Substitutions in a minibinder against a HEPN domain-containing protein

The binder covered a largely helical surface of a HEPN domain-containing protein, where nonpolar and aromatic side chains lay among serines and charged residues, bordered by loops and short strands. The starting design was a 63-residue minibinder of two helices joined by a loop. All structures and binding effects described here were predicted by computation, not measured.

Target sequence: MKRQHFLRKLYREGKIQIVEPSLQIQEAYRKKSESYLTSAKILLENKRLEETVSMAYYSMYYMVLALLFKTGIKCENHSGAMMLLEHLYGLDNCRIVAAKKDRIDKQYYVDFAITAEEVHDSIEEAEAFCADLYDFMERLHQGDISRLREEAVRLLDGPDE

Starting binder sequence: SQEEKLRRYLRQLEAERDELEEMLEEAEENGSYTPEQVEAIEELLEMTKFQIAMVISELREMQ

In silico complex, binder last:
Amino acid sequence: MKRQHFLRKLYREGKIQIVEPSLQIQEAYRKKSESYLTSAKILLENKRLEETVSMAYYSMYYMVLALLFKTGIKCENHSGAMMLLEHLYGLDNCRIVAAKKDRIDKQYYVDFAITAEEVHDSIEEAEAFCADLYDFMERLHQGDISRLREEAVRLLDGPDE
Amino acid sequence: SQEEKLRRYLRQLEAERDELEEMLEEAEENGSYTPEQVEAIEELLEMTKFQIAMVISELREMQ
């Protein structure tokens, strides 16, 4: 229930919005997600390890935003998007939560050790997550989108406990 | 070569940047997108410009 309260707070603040669904914007975020994976692989080949971790995380995040826009949800908060993945779509968010933490640890701590193998694993995990999410999105039909939007109203636009 | 891969990728990013800029022009000219969609396109454009800068930086380090 604490997570549903946080989502409702974000909704009241306008950081989560119910908007017009857009396949065009969904496709743009999907392409950006794939582009970030391409960037990550190039950066890894050039031994830019911190940058690679960030790109892998953002590839996952942008694929989540693609799903949100397909169903007419706009979210400006990273944790909010991860909670929506679980609480609205019923999808496991542990992989992207872990990736977010890993990015923060590696970006902000100078003496945090980063190995090329760990970074390679980050790319593989991001690819698997994005593939799974893309498959989920492709199975959503108009009826599913309508149902999810009704559930979003119930989840976001209600009184606190 | 690695340089050739980076330059090919840079051209792909520049094409994506140009497409996103065209979408924003359409929004200004005829209101093709909602304000929320325009914000999303602006974010995508900013991220694409960030990627372009990173690839250019990588290319300069190879020289």

Every substitution was made in the binder, on the best design so far, which was initially the starting design.

Round 1. Q2K with L20H left the predicted hold on the target looser than that of the starting design. Binder Q2, in the first helix, had donated or accepted a hydrogen bond at target E45, whereas L20 had no steady target contact. The variant could not be placed reliably, so neither substitution could be singled out.

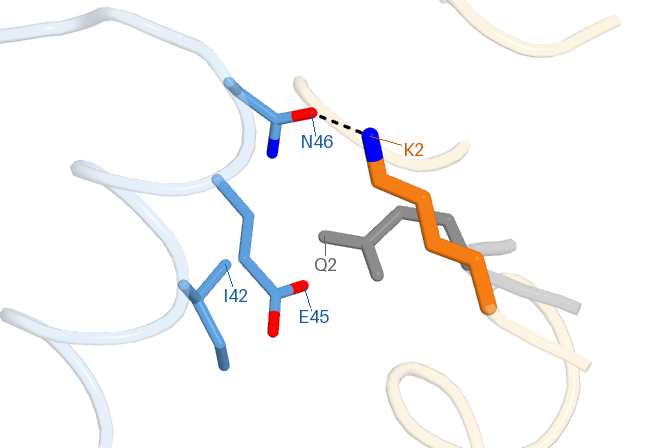
Q2K near target I42, E45 and N46, with the old side chain gray, the new one orange and target residues blue. In every panel, a dashed line is a polar contact in that particular model; the description keeps to bonds found in a majority of the models.

Round 2. When E19D and A40Y were introduced, the modelled complex was weaker. Binder E19 had formed a salt bridge with target K31, and A40, in the second helix, had rested against target Y29 and F69. No dependable pose emerged; aspartate may have fallen short, or tyrosine may have crowded the alanine's site.

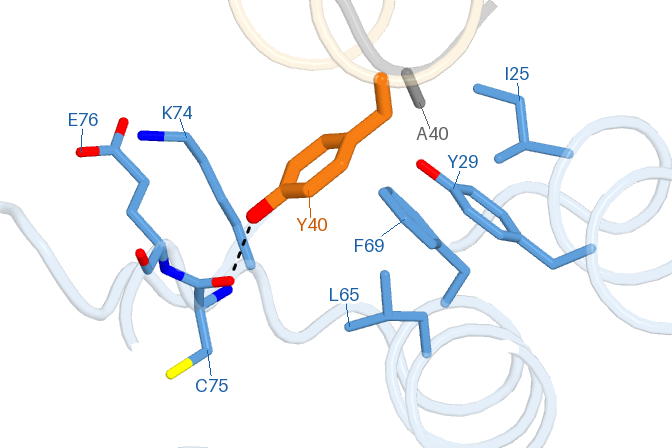
A40Y with target I25, Y29, F69 and K74.

Round 3. For A40V with M47A, predicted binding was about unchanged. Valine kept the contact with target Y29 and met I25 and K74 in place of F69. Binder M47 had lain against target Y36 and Y62, which alanine only grazed, along with K32. A gain and a loss may have cancelled, and the pair was not kept.

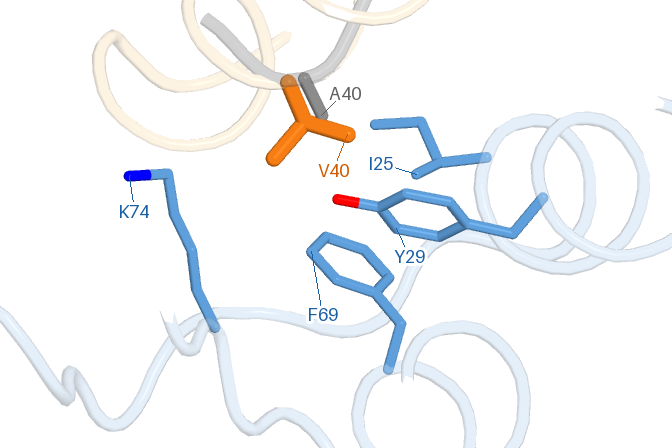
A40V among target I25, Y29, F69 and K74.

Round 4. E16M with E43F loosened the computed hold on the target. Binder E16 had paired with the charge of target K32, and E43 had hydrogen-bonded to target Y29. Neither nonpolar replacement could supply those interactions, a possible reason why the binder's placement became uncertain.

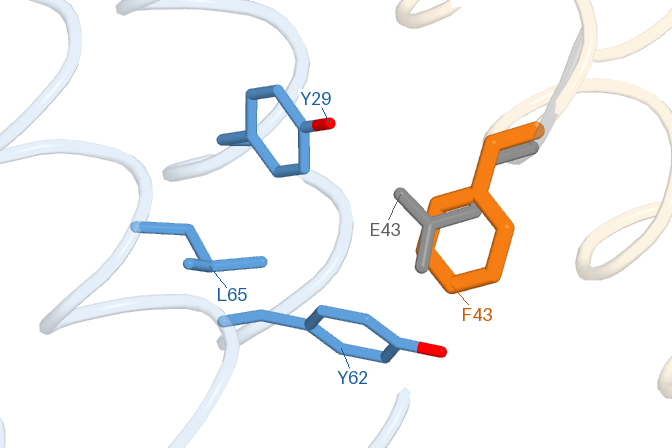
E43F beside target Y29, Y62 and L65.

Round 5. With Q2H and M23T, the predicted complex was weaker and had no well-defined geometry. Binder Q2 had hydrogen-bonded to target E45, and M23, in the first helix, had leaned on target Q24. Threonine is shorter than methionine and less suited to a helix, although its share of the loss was unknown.

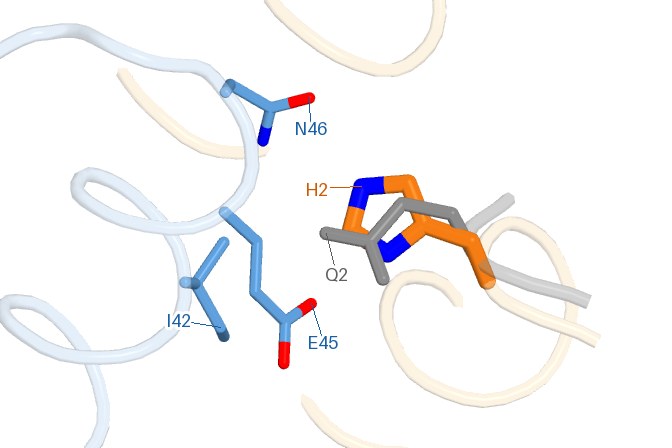
Q2H near target I42, E45 and N46.

Round 6. For E16D with T48Q, binding was predicted to weaken. Both original residues had engaged target K32, E16 by a salt bridge from the first helix and T48 by a hydrogen bond from the second. Shortening one and lengthening the other may have spoiled that arrangement, but no trustworthy pose was available to show it.

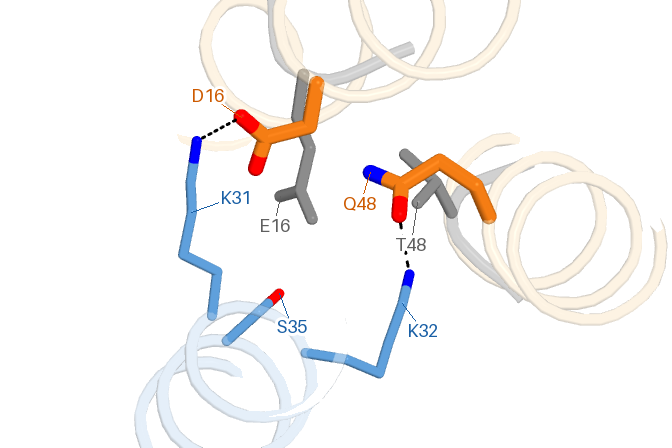
E16D and T48Q with target K31, K32 and S35.

Round 7. Q2W with F50Y left the modelled hold about as it was. Tryptophan traded the hydrogen bond to target E45 for contact with I42 and E45, and tyrosine sat against target M55 as phenylalanine had. Binder Q51 gained a hydrogen bond to the backbone of target S35, while binder Y9 lost its close fit against target S39. Both aromatics appeared tolerated, but neither was retained.

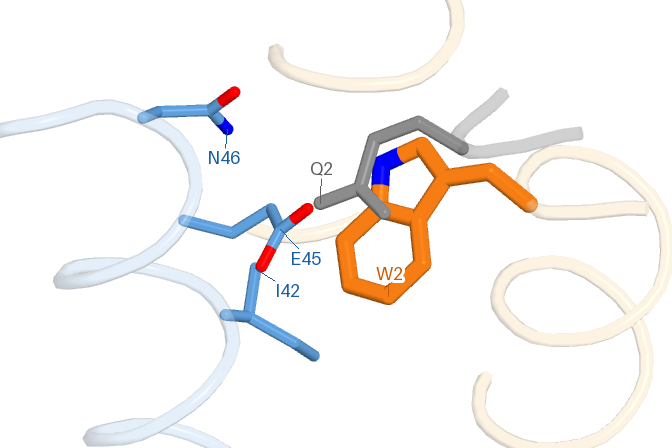
Q2W beside target I42, E45 and N46.

Round 8. When L13R and E16S were introduced, the computed complex was about as tight as before, but the binder sat differently. Binder L13 had skimmed target S35, and E16 had formed its salt bridge with target K32. Arginine now brushed target E50 and E51, and serine brushed R48 and E51. Such light contacts did not explain the result, and the pair was set aside.

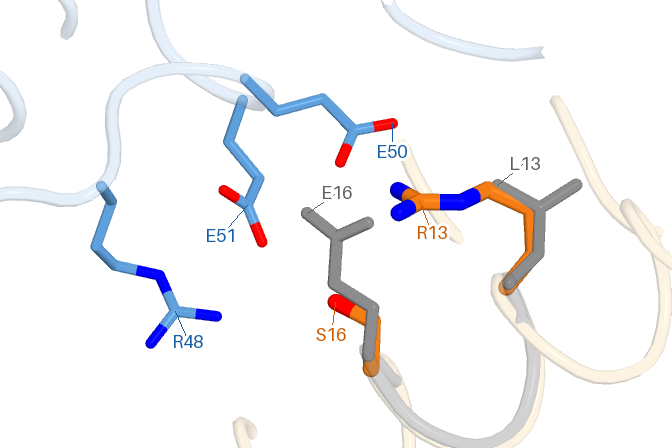
E16S and L13R near target R48, E50 and E51, with the old binder laid onto the new pose.

Round 9. For E16L with Y33F, predicted binding weakened. Leucine could not keep the salt bridge to target K32. Binder Y33, in the loop, had touched and hydrogen-bonded to target Q24, and phenylalanine lacks its hydroxyl. Either loss might have contributed, since the new complex was too uncertain to interpret.

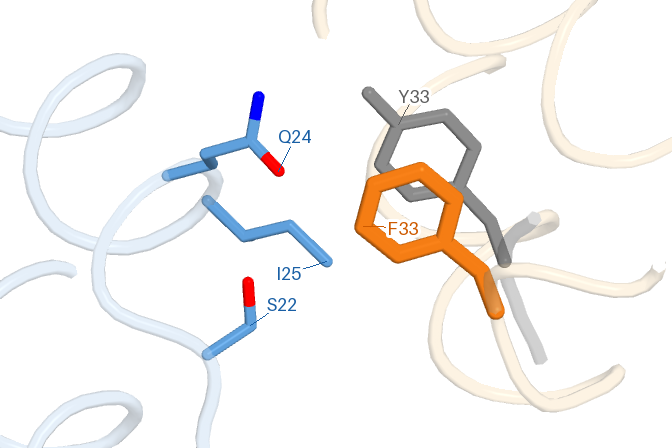
Y33F near target S22, Q24 and I25.

Round 10. I41F with L44M made the expected hold looser. In the second helix, I41 had rested on target I25, and L44 had nestled among target A28, Y29 and K32. Both replacements were nonpolar, yet no reliable pose resulted, suggesting that shape mattered at one or both sites.

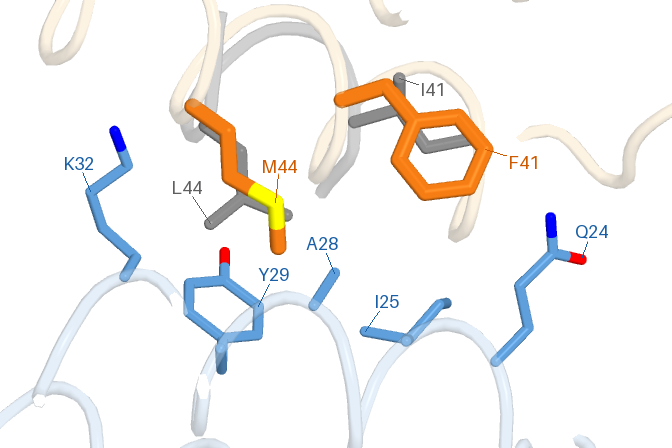
L44M and I41F with target I25, A28, Y29 and K32.

Round 11. With M23I and E43M, the modelled complex was weaker, and its geometry was unresolved. Binder M23 had touched target Q24, and E43 had hydrogen-bonded to target Y29. As in rounds 5 and 4, respectively, position 23 became β-branched and position 43 lost its carboxylate, but neither change was tested alone.

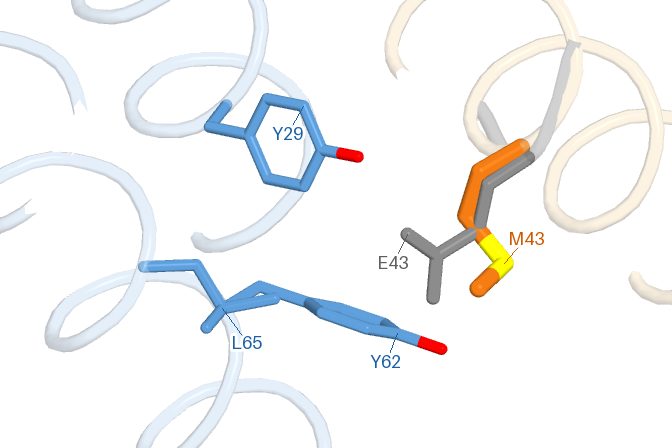
E43M beside target Y29, Y62 and L65.

Round 12. For A40N with F50L, computed binding declined. Asparagine put a polar amide where alanine had met the rings of target Y29 and F69, and leucine removed the aromatic ring that had covered target M55. Either could have fitted these nonpolar surfaces poorly, though no credible placement was obtained.

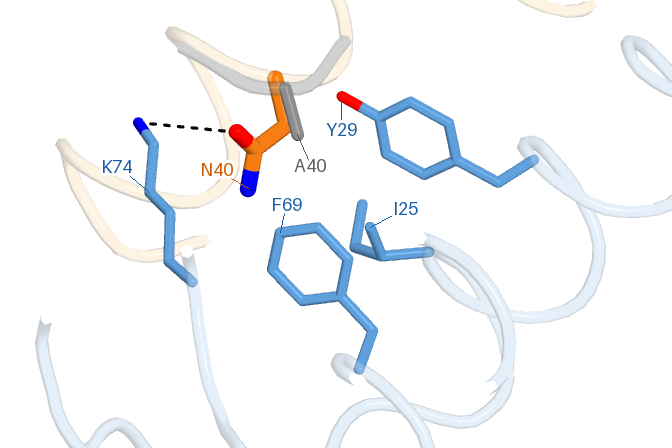
A40N among target I25, Y29, F69 and K74.

Round 13. Y33F with Q37L left the predicted grip looser, again without a settled pose. Binder Y33 had hydrogen-bonded to target Q24, and Q37, early in the second helix, had lain against target I25. Both substitutions removed polar groups beside a target loop, where hydrogen bonds may have helped to position the binder.

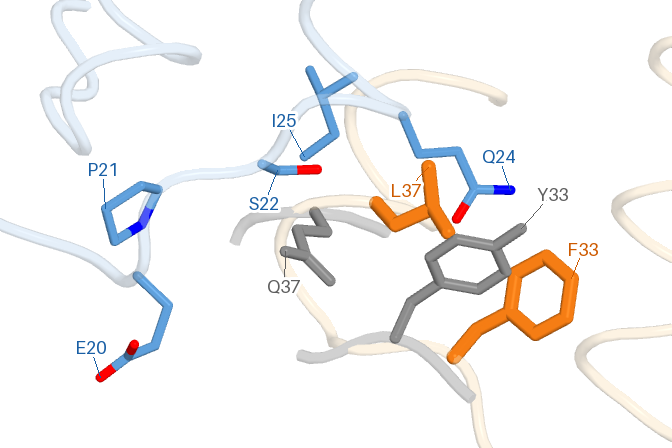
Q37L and Y33F near target E20, P21, Q24 and I25.

Round 14. When Q51E and E58D were introduced, the predicted complex was weaker. Binder Q51 had hydrogen-bonded to target K32, S35 and S39 and touched Y36, while binder E58 had hydrogen-bonded to target N46 and formed a salt bridge with R48. The new pose was indeterminate, but a charge at the enclosed position 51 may have been costly to strip of water.

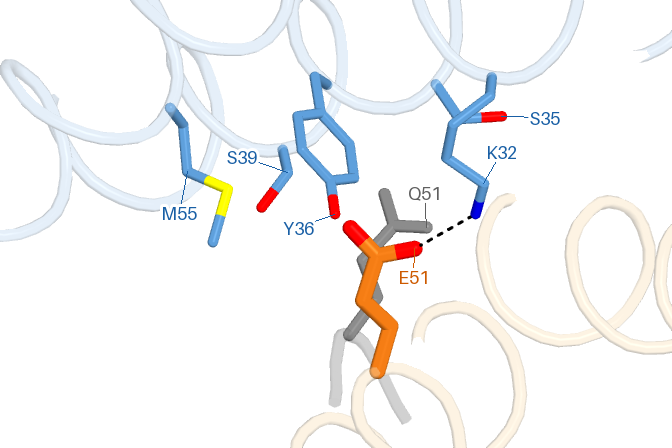
Q51E among target K32, S35, Y36, S39 and M55.

Round 15. For Y9H with A40V, predicted binding improved, and both were carried forward. In the first helix, the smaller histidine kept tyrosine's contacts with target T38 and I42 and its hydrogen bond to S39, but rested against S35 instead of hydrogen-bonding to it. Valine met target I25, Y29 and K74, as in round 3. Binder Q2 gained a hydrogen bond to the backbone of target I42, and binder M47 lost contact with target Y62. Because A40V had previously been paired with M47A, the credit could not be divided.

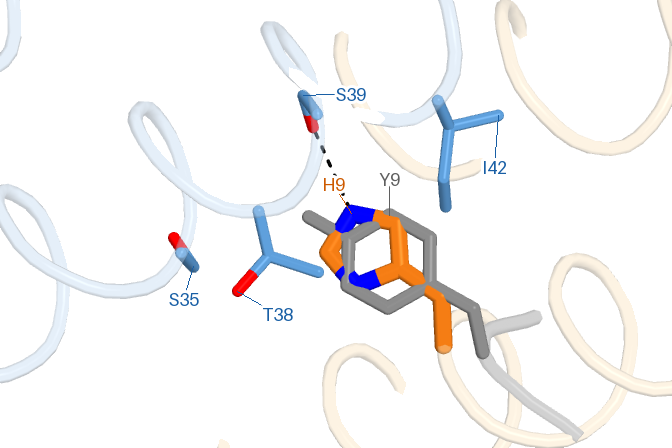
Y9H with target S35, T38, S39 and I42.

Round 16. Q2K with L6A made the modelled hold far tighter, giving a new best design so far. Lysine lay against target E45, giving up glutamine's hydrogen bonds to E45, N46 and the I42 backbone, and alanine still touched target I42. Binder H9 gained hydrogen bonds to the backbone of target S35 and S39, and binder F50 gained contact with target M55, although binder K5 lost its salt bridge to target E45. Less bulk at position 6 may have let the helix settle closer. Q2K had fared worse alongside L20H in round 1, so its effect could not be read apart from its context.

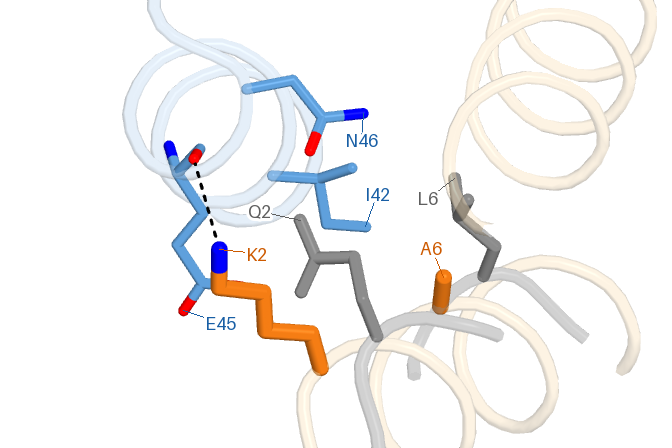
Q2K and L6A near target I42, E45 and N46.

Round 17. With A6V and I41L, the computed complex was far weaker. Valine still touched target I42, and leucine still touched target I25. Binder V40 gained contact with target F69, but binder H9 lost its hydrogen bonds to the backbone of target S35 and S39, and binder Q37 lost one to that of target E20. Small changes in shape seemed to have shifted the helices, and the round 16 design was retained.

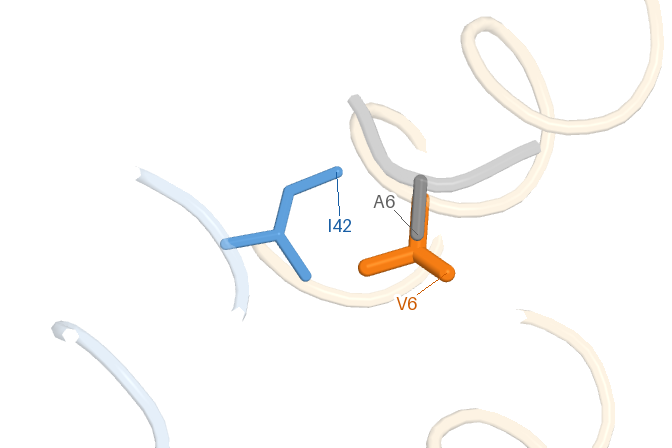
A6V beside target I42.

Round 18. For Q51L with E58L, predicted binding improved, and both were kept. L51 exchanged glutamine's hydrogen bonds for nonpolar contact with target S35, Y36 and M55. L58 touched only target N46, giving up hydrogen bonds there, the salt bridge to R48 and contact with I42 and L43. Binder K5 regained its salt bridge to target E45 and binder E16 hydrogen-bonded to target S35, while binder A6, H9 and M54 lost interactions with target I42, the S39 backbone and S39, respectively. Together with round 14, this suggested that position 51 suited a nonpolar group better than a charge, although position 58 changed both times.

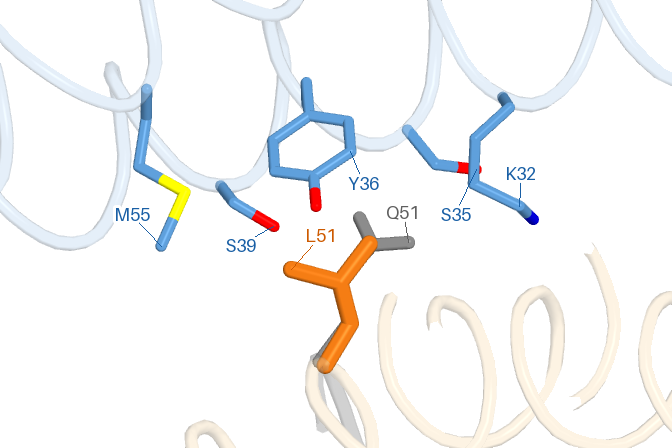
Q51L among target K32, S35, Y36, S39 and M55.

Round 19. Y33L with E36L loosened the predicted hold and was not adopted. Binder Y33 had hydrogen-bonded to target Q24 and rested on I25, whereas leucine scarcely reached Q24. L36 kept glutamate's contact with target V19 and added K74. Binder V40 and M47 gained contacts, but binder Q37 lost its hydrogen bonds to the backbone of target E20 and P21 and its contact with F69. The added nonpolar contact apparently did not offset the lost polar anchoring.

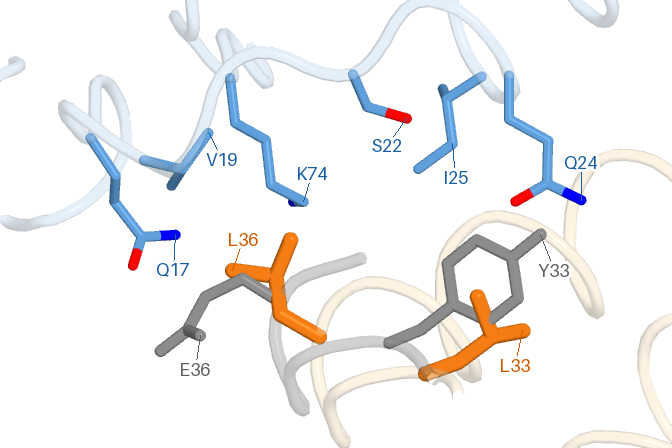
E36L and Y33L near target V19, Q24, I25 and K74.

The best design overall was that of round 18, carrying Q2K, L6A, Y9H, A40V, Q51L and E58L. It was predicted to bind far better than the starting design, with a confidently modelled interface.

Final binder sequence: SKEEKARRHLRQLEAERDELEEMLEEAEENGSYTPEQVEVIEELLEMTKFLIAMVISLLREMQ

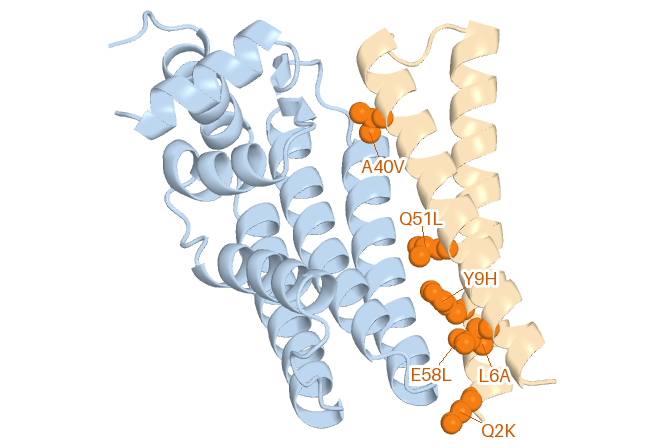
The final complex, with the target pale blue, the binder pale orange and side chains that differ from the start as orange spheres.

The predictions favored a closely fitted, nonpolar second helix, with binder V40, I41 and L44 over target I25, A28 and Y29, and binder F50, L51 and M54 over target Y36, L43 and M55. In the first helix, they favored a small residue at position 6 and histidine at 9, facing target S35, S39 and I42. Polar anchors surrounded this core: binder K2 and K5 at target E45, binder E16 and T48 at target K32, and binder E19, E39 and E61 at target K31, K74 and R48. Binder Y33 and Q37 hydrogen-bonded to target Q24 and the E20–P21 backbone.

Since substitutions always came in pairs, the cautions remained inferences. The predictions argued against tyrosine or asparagine at binder position 40, valine at 6, a negative charge at 51, reshaping I41, replacing M23 or E43, and removing the hydroxyl of Y33 or the salt bridge of E16.